A nanobody against hydroxymethylglutaryl-CoA reductase

The binder covers a largely nonpolar surface on hydroxymethylglutaryl-CoA reductase from an Anaerolineae bacterium, made of the N-terminal segment, the helix that follows it and neighboring loops. The target sequence may represent just one domain of the enzyme. All structures and binding effects described here are computed, and none has been measured.

Target sequence: MPKVPAFLLKKLYVKDSLRATDDGFSLTIKNTLAPGTITHVRAVVLDGQEIAVERIAIGRGENQRPAVRITPQTPFIFNLNEEAQVWVKGTRLTAGRHQLLVKVTTKEVGDLDIPVEDEYRE

Starting nanobody: QVQLVETGGGLVQPGGSLKLSCAASGSISSLNVVGWYRQAPGKQRELVATMLASGEPDSEDSVKGRFTISRDNAKNTVYLQMNSLKPEDTAVYYCNAMIFGNGLHDYWGQGTQVTVSS

Predicted starting complex, target first:
Amino acid sequence: MPKVPAFLLKKLYVKDSLRATDDGFSLTIKNTLAPGTITHVRAVVLDGQEIAVERIAIGRGENQRPAVRITPQTPFIFNLNEEAQVWVKGTRLTAGRHQLLVKVTTKEVGDLDIPVEDEYRE
Amino acid sequence: QVQLVETGGGLVQPGGSLKLSCAASGSISSLNVVGWYRQAPGKQRELVATMLASGEPDSEDSVKGRFTISRDNAKNTVYLQMNSLKPEDTAVYYCNAMIFGNGLHDYWGQGTQVTVSS
Repeated sequence: MPKVPAFLLKKLYVKDSLRATDDGFSLTIKNTLAPGTITHVRAVVLDGQEIAVERIAIGRGENQRPAVRITPQTPFIFNLNEEAQVWVKGTRLTAGRHQLLVKVTTKEVGDLDIPVEDEYRE
Repeated sequence: QVQLVETGGGLVQPGGSLKLSCAASGSISSLNVVGWYRQAPGKQRELVATMLASGEPDSEDSVKGRFTISRDNAKNTVYLQMNSLKPEDTAVYYCNAMIFGNGLHDYWGQGTQVTVSS
């Protein structure tokens, strides 16, 4: 099965969207590719360190949805041109450059590892 | 099944312009991502420009400001406007399209030769 090229997945990340939150950080993904149905969040990897799915939420604006509750029966629908935030709890970003992978599964194309690389300024 | 056909290649002098076209035909659904690639003799195929379903065009650094991708959704046709051509732009140019939904399906044209020479 052909995989979505990494250069296209990189375009999903909204540049300069790394932000501190009360208990961690968030980033923004915009769906610029095709309508998607997220059936599973597998992990977020921050600078090579895997963040447990229990510490992850996906949301739109104020509405957060725990990543563990995204299943094929209750998927996260992510339409073309929508933005969503990925929230990570219990880990704060240090100033400097960071690399992340947002690892999800979609109905349409299977597993996707969304690469994020950006500068974080405090 | 999608077929892609490039037209518009040819011989042009340095500083000149060409406009490439890529028409999709056959059993067509909406193209989700379209792009132009090129392969020069002895080199690997490289990305030149893309246009996402969102409509945002993007040109690679080596051609930024000189090449512009555009799209006519009603005709399922993609264009590459090439200006200020240099001998280094000599290559076979390929159209690519991707369709998502029931897995990933990508399609390539046969290529069209662009030769920039005095």

Numbering is sequential along each chain and follows no antibody scheme. Each round mutates the baseline, meaning the best design so far, and is compared with it.

At the start, the binder's CDR1 touches target Leu8 and Ala34, and framework Leu47 rests on target Phe7. CDR2 reaches the target's helix and its loop at Thr32, while CDR3 spans the target's N-terminal segment and its loop at Glu108.

Round 1. Ser54Ile + Phe100Met. In CDR2, Ser54 lies against target Thr32 and shares a backbone hydrogen bond with it. In CDR3, Phe100 sits among target Val4, Leu33, Ala34 and Val109. The pair ranks better and becomes the baseline. Ile54 keeps the hydrogen bond and also reaches target Leu80 and Asn81, while Met100 has the same partners as the ring it replaces. Extra nonpolar coverage at 54 or a more adaptable chain at 100 could explain the gain.

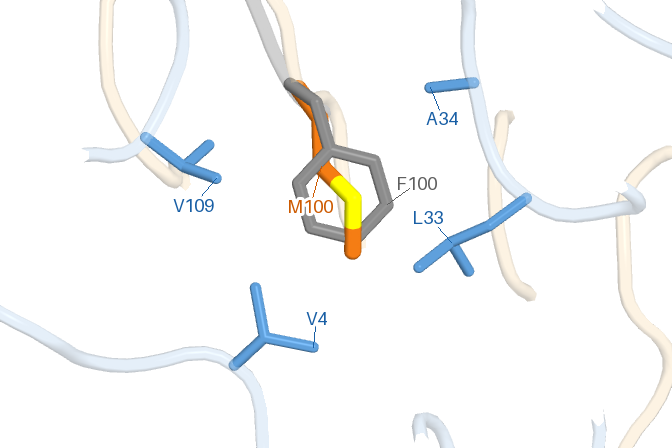
Phe100Met with target Val4, Leu33, Ala34 and Val109, showing the old side chain in gray, the new one in orange and the target in blue. Only one of the repeated predictions is pictured each time, with dashes for its possible hydrogen bonds; some don't hold up in repeat predictions, and the text doesn't count them.

Round 2. Met98Leu + Leu104Arg. Both sites are in CDR3, where Met98 contacts target Pro5 and Leu8, and Leu104 contacts target Pro2 and Lys3. The calculation strongly disfavors the pair and yields no reliable bound structure. A branched chain at 98 may fit poorly, or arginine may bring unwelcome positive charge near target Lys3.

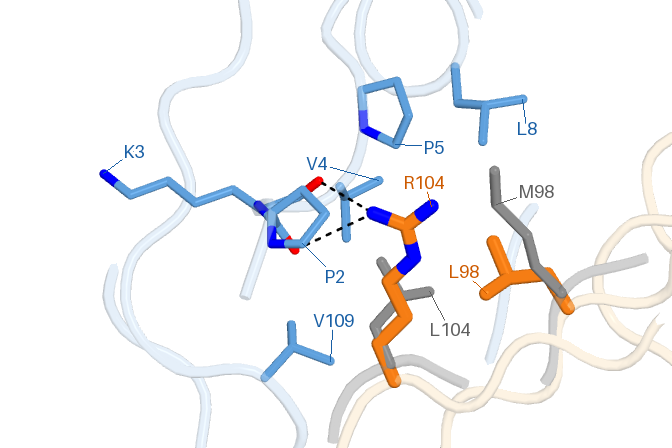
Met98Leu + Leu104Arg beside target Pro2, Lys3, Pro5 and Leu8.

Round 3. Asn32Ile + Leu52His. The binder's Asn32, in CDR1, touches target Ala34, and its Leu52, in CDR2, rests against target Lys11, Thr32 and Leu33. This variant ranks far worse. Its placement is too uncertain to assign contacts, though a polar ring at 52 plausibly suits this spot less well than leucine. The loss of the amide at 32 could matter too.

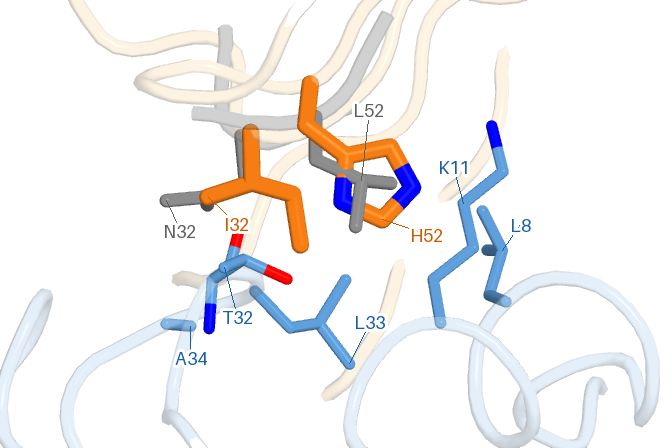
Asn32Ile + Leu52His near target Lys11, Thr32, Leu33 and Ala34.

Round 4. Asn102Asp + Leu104Ser. Asn102 in CDR3 only grazes target Glu108, while Leu104 covers target Pro2 and Lys3. Together the mutations are predicted to be strongly deleterious. Ser104 retains only target Pro2, Asp102 stays marginal, and binder Thr50 loses target Phe7. Reduced nonpolar coverage and an acid placed near target Glu108 are both possible causes.

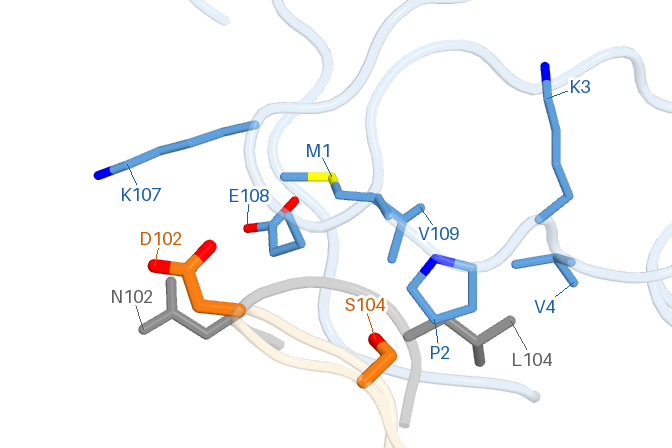
Asn102Asp + Leu104Ser with target Pro2, Lys3 and Glu108.

Round 5. Thr50Pro + Asp58Pro. These CDR2 positions face the target's helix, with Thr50 on Phe7 and Asp58 in a salt bridge with Lys11. The substitutions are expected to hurt. Neither proline holds a steady contact. Binder Met51 now engages target Phe7 and Lys11, which binder Leu47 and Leu52 respectively release, and a backbone hydrogen bond to target Thr32 passes from binder Ala53 to Gly55. The prolines appear to shift CDR2 as well as remove the salt bridge.

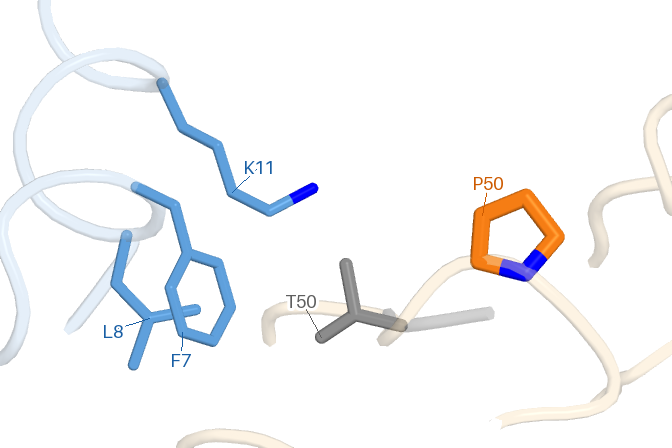
Thr50Pro beside target Phe7, Leu8 and Lys11.

Round 6. Gly101Ala + Asp106Glu. In CDR3, Gly101 just brushes target Glu108, and Asp106 has no lasting target contact. The calculation favors the pair, which is carried forward as the baseline. Both new residues remain as peripheral as the old ones, and binder Thr50 loosens from target Phe7, so contacts do not explain the gain. Alanine might stiffen the loop, but its effect cannot be separated from that of Glu106.

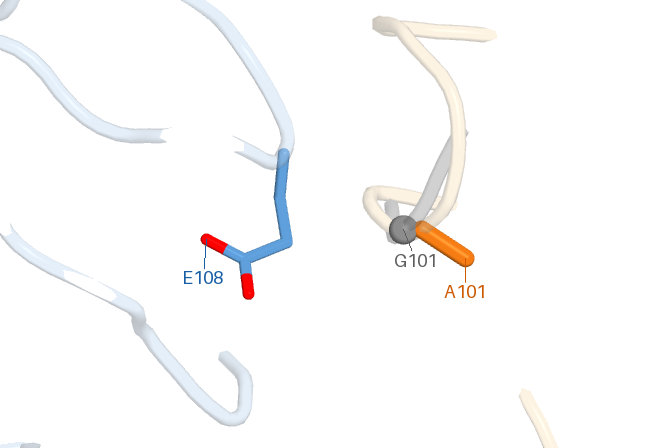
Gly101Ala next to target Glu108.

Round 7. Glu56Ile + Pro57Ile. Neither original CDR2 residue touches the target consistently. The design ranks worse. Ile56 reaches target Thr32, Ile57 finds no partner, and binder Thr50 regains target Phe7. However, binder Ala53 and Ile54 lose their backbone hydrogen bonds to target Thr32, and Ala53 leaves target Leu80. The replaced residues may help shape the loop for those bonds.

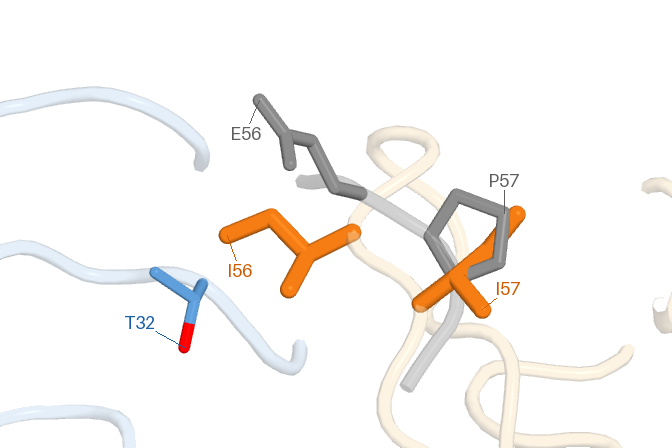
Glu56Ile + Pro57Ile near target Thr32.

Round 8. Leu52Lys + Glu56Ile. Leu52 lies on target Lys11 and Thr32, whereas Glu56 has no steady partner. The predicted effect is deleterious. Lys52 leaves target Lys11, hydrogen-bonds to target Thr32 and touches target Leu33, while Ile56 makes no stable contact. Binder Thr50 regains target Phe7, but Met100 loses target Leu33. The backbone bonds from binder 53 and 54 vanish again, casting suspicion on Glu56Ile, the mutation shared with round 7.

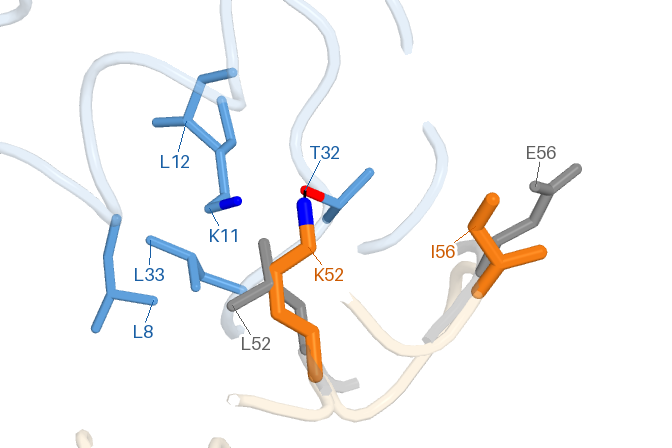
Leu52Lys + Glu56Ile with target Lys11, Thr32 and Leu33.

Round 9. Leu52Val + Asn102Tyr. Leu52 contacts target Lys11 and Thr32, and Asn102 sits at the fringe of target Glu108. This combination is predicted to be neutral, and the baseline stays. Val52 keeps target Lys11 and trades Thr32 for Leu33, while Tyr102 remains peripheral. Binder Thr50 recovers target Phe7, but binder Met100 loses target Leu33, and binder Asn32 loses a hydrogen bond to that residue's backbone. A smaller aliphatic chain seems tolerable at 52, unless the two mutations offset each other.

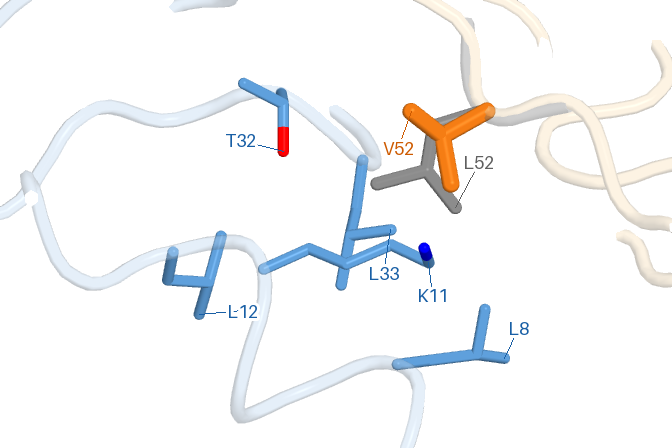
Leu52Val among target Lys11, Thr32 and Leu33.

Round 10. Leu52Lys + Asp58Ile. Both original residues meet target Lys11, Leu52 through packing and Asp58 through its salt bridge. The calculation disfavors the change. Lys52 hydrogen-bonds to target Thr32 and touches target Leu8 and Leu33, Ile58 lies on target Phe7 and Lys11, and binder Leu104 gains target Val4. Binder Asn32 loses its hydrogen bond. The added packing probably fails to repay removing an acid and adding a base near target Lys11.

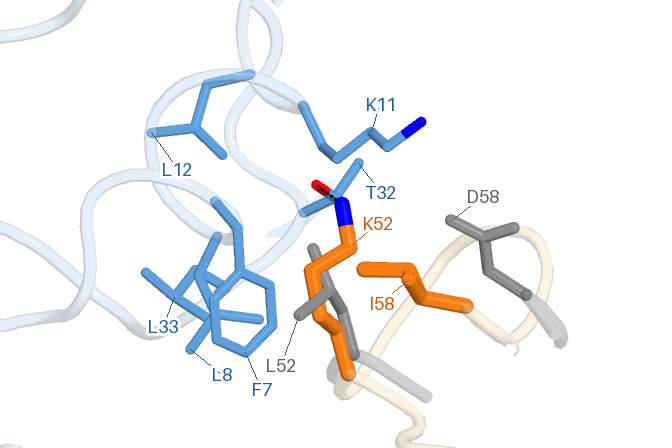
Leu52Lys + Asp58Ile with target Phe7, Leu8, Lys11, Thr32 and Leu33.

Round 11. Thr50Ile + Ala53Phe. Thr50 only skims target Phe7, Leu8 and Lys11, while Ala53 touches target Leu80 and forms a backbone hydrogen bond with target Thr32. Enlarging both is expected to hurt. Ile50 settles on target Phe7 and Leu8, Phe53 keeps alanine's contacts, and binder Leu47 loses target Phe7. Ile50 may simply displace an existing contact, while the ring adds bulk without new partners.

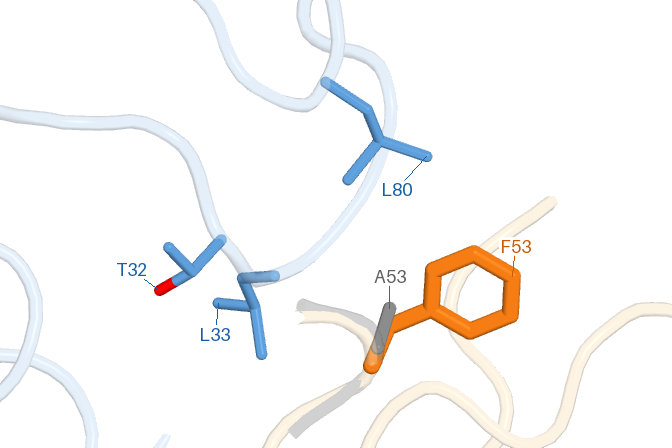
Ala53Phe beside target Thr32, Leu33 and Leu80.

Round 12. Asn32Val + Leu52Asp. Binder Asn32 touches target Ala34 and hydrogen-bonds to the backbone of target Leu33, while Leu52 covers target Lys11 and Thr32. The result ranks far worse, with no dependable binding geometry. Valine has no side-chain hydrogen-bonding group, and aspartate may be costly to bury even near a lysine. As in round 3, both positions change together, so neither can be blamed alone.

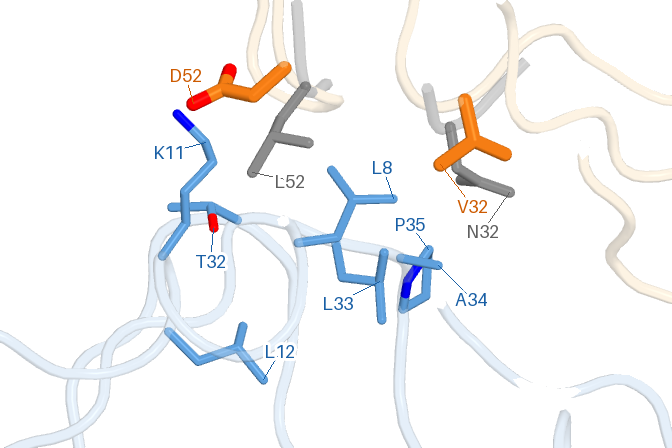
Asn32Val + Leu52Asp near target Lys11, Thr32, Leu33 and Ala34.

Round 13. Leu52Met + Gly103Arg. Leu52 rests on target Lys11 and Thr32, and Gly103 in CDR3 shares a backbone hydrogen bond with target Glu108. These mutations are predicted to be deleterious. Met52 adds target Leu8 and Leu33 to leucine's partners, and Arg103 keeps the backbone bond without forming a salt bridge. The contacts give no clear explanation, although the loop may need glycine's conformational freedom.

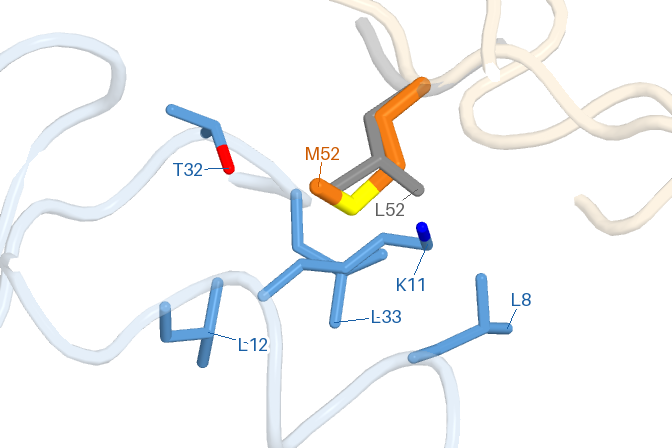
Leu52Met among target Leu8, Lys11, Thr32 and Leu33.

Round 14. Ala53Asp + Gly103Ala. Ala53 bonds through its backbone to target Thr32 and touches target Leu80, while Gly103 bonds likewise to target Glu108. The variant ranks worse, although all these contacts persist. Charge against nonpolar target Leu80 may be costly, or even a methyl group at 103 may strain the loop.

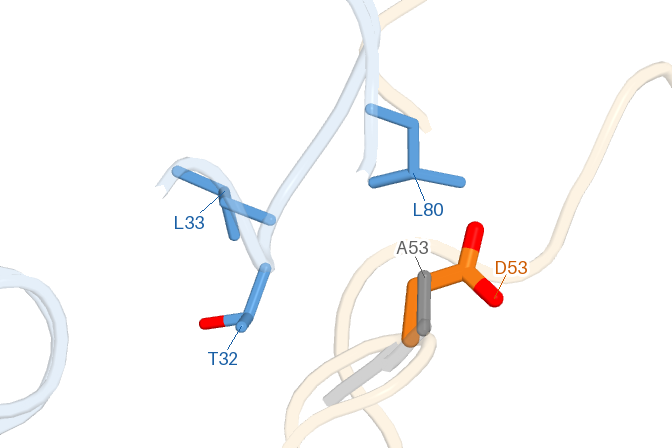
Ala53Asp beside target Thr32, Leu33 and Leu80.

Round 15. Met100Ala + Leu104Phe. Met100 occupies the patch formed by target Val4, Leu33, Ala34 and Val109, and Leu104 lies on target Pro2 and Lys3. The pair is expected to hurt greatly, and the complex cannot be modelled with confidence. Alanine likely leaves the hydrophobic patch underfilled, though a poorly fitting ring at 104 could contribute.

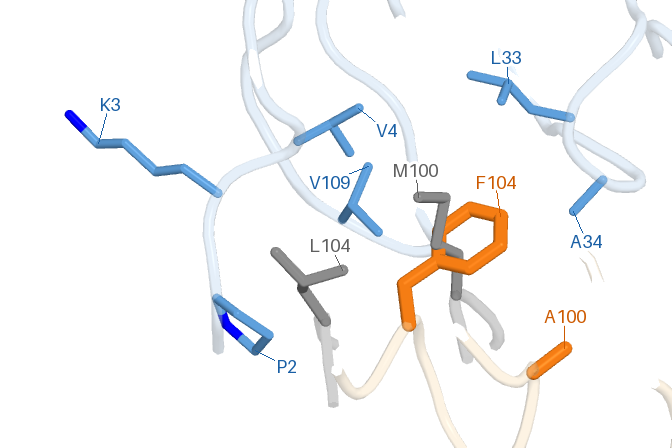
Met100Ala + Leu104Phe with target Pro2, Lys3, Val4, Leu33, Ala34 and Val109.

Round 16. Ala53Asp + Leu104Ser. Ala53 engages target Thr32 and Leu80, and Leu104 covers target Pro2 and Lys3. This pairing is disfavored by the calculation. Asp53 keeps its backbone bond but loses target Leu80, and Ser104 makes only glancing contact with target Pro2, Val4 and Val109. Target Leu8 loses binder Met98 and gains binder Leu52. Weaker nonpolar packing at both mutated sites is a likely cause.

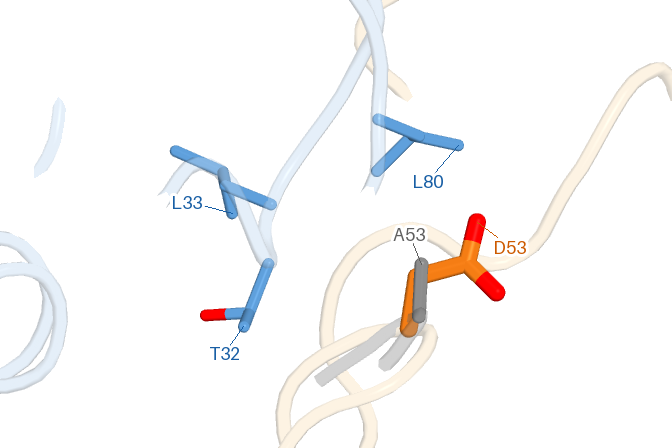
Ala53Asp near target Thr32, Leu33 and Leu80.

The best design is the baseline from round 6, carrying Ser54Ile + Phe100Met + Gly101Ala + Asp106Glu. It ranks far better than the start, and its predicted interface is of moderate confidence.

Final nanobody: QVQLVETGGGLVQPGGSLKLSCAASGSISSLNVVGWYRQAPGKQRELVATMLAIGEPDSEDSVKGRFTISRDNAKNTVYLQMNSLKPEDTAVYYCNAMIMANGLHEYWGQGTQVTVSS

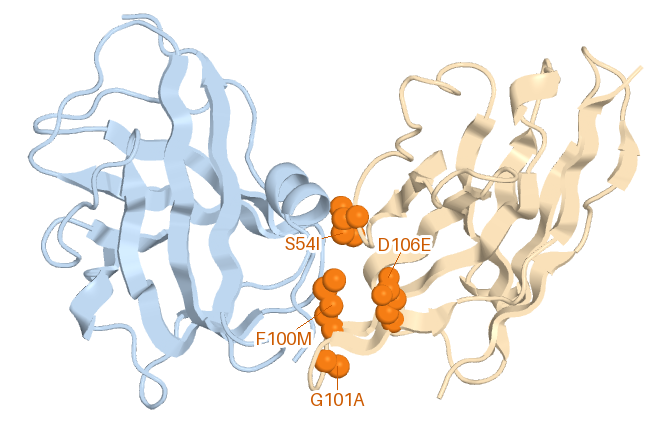
The whole final complex, with the target in pale blue, the binder in pale orange and the side chains that differ from the start as orange spheres.

Because every round pairs mutations, preferences at single positions remain inferences. The predictions favor nonpolar coverage in CDR3, with a substantial side chain such as Met100 on target Val4, Leu33, Ala34 and Val109, Met98 on target Pro5 and Leu8, and Leu104 on target Pro2 and Lys3. Binder Val33 and Leu47 cover Leu8 and Phe7 of the target's helix. In CDR2, the calculations prefer leucine or valine at 52, a small alanine at 53 and isoleucine at 54, the last two against target Leu80.

The favored polar anchors are binder Asp58 paired with target Lys11, binder Asn32 bonded to the backbone of target Leu33, and backbone bonds from binder 53 and 54 to target Thr32 and from Gly103 to target Glu108. The predictions argue against charge at binder 52 or 53, prolines at 50 and 58, shrinking 100, and replacing Asn32, Gly103 or Leu104. They also favor leaving binder Glu56 and Pro57 in place, since the added contact seen on replacing them comes with the loss of the backbone bonds to target Thr32.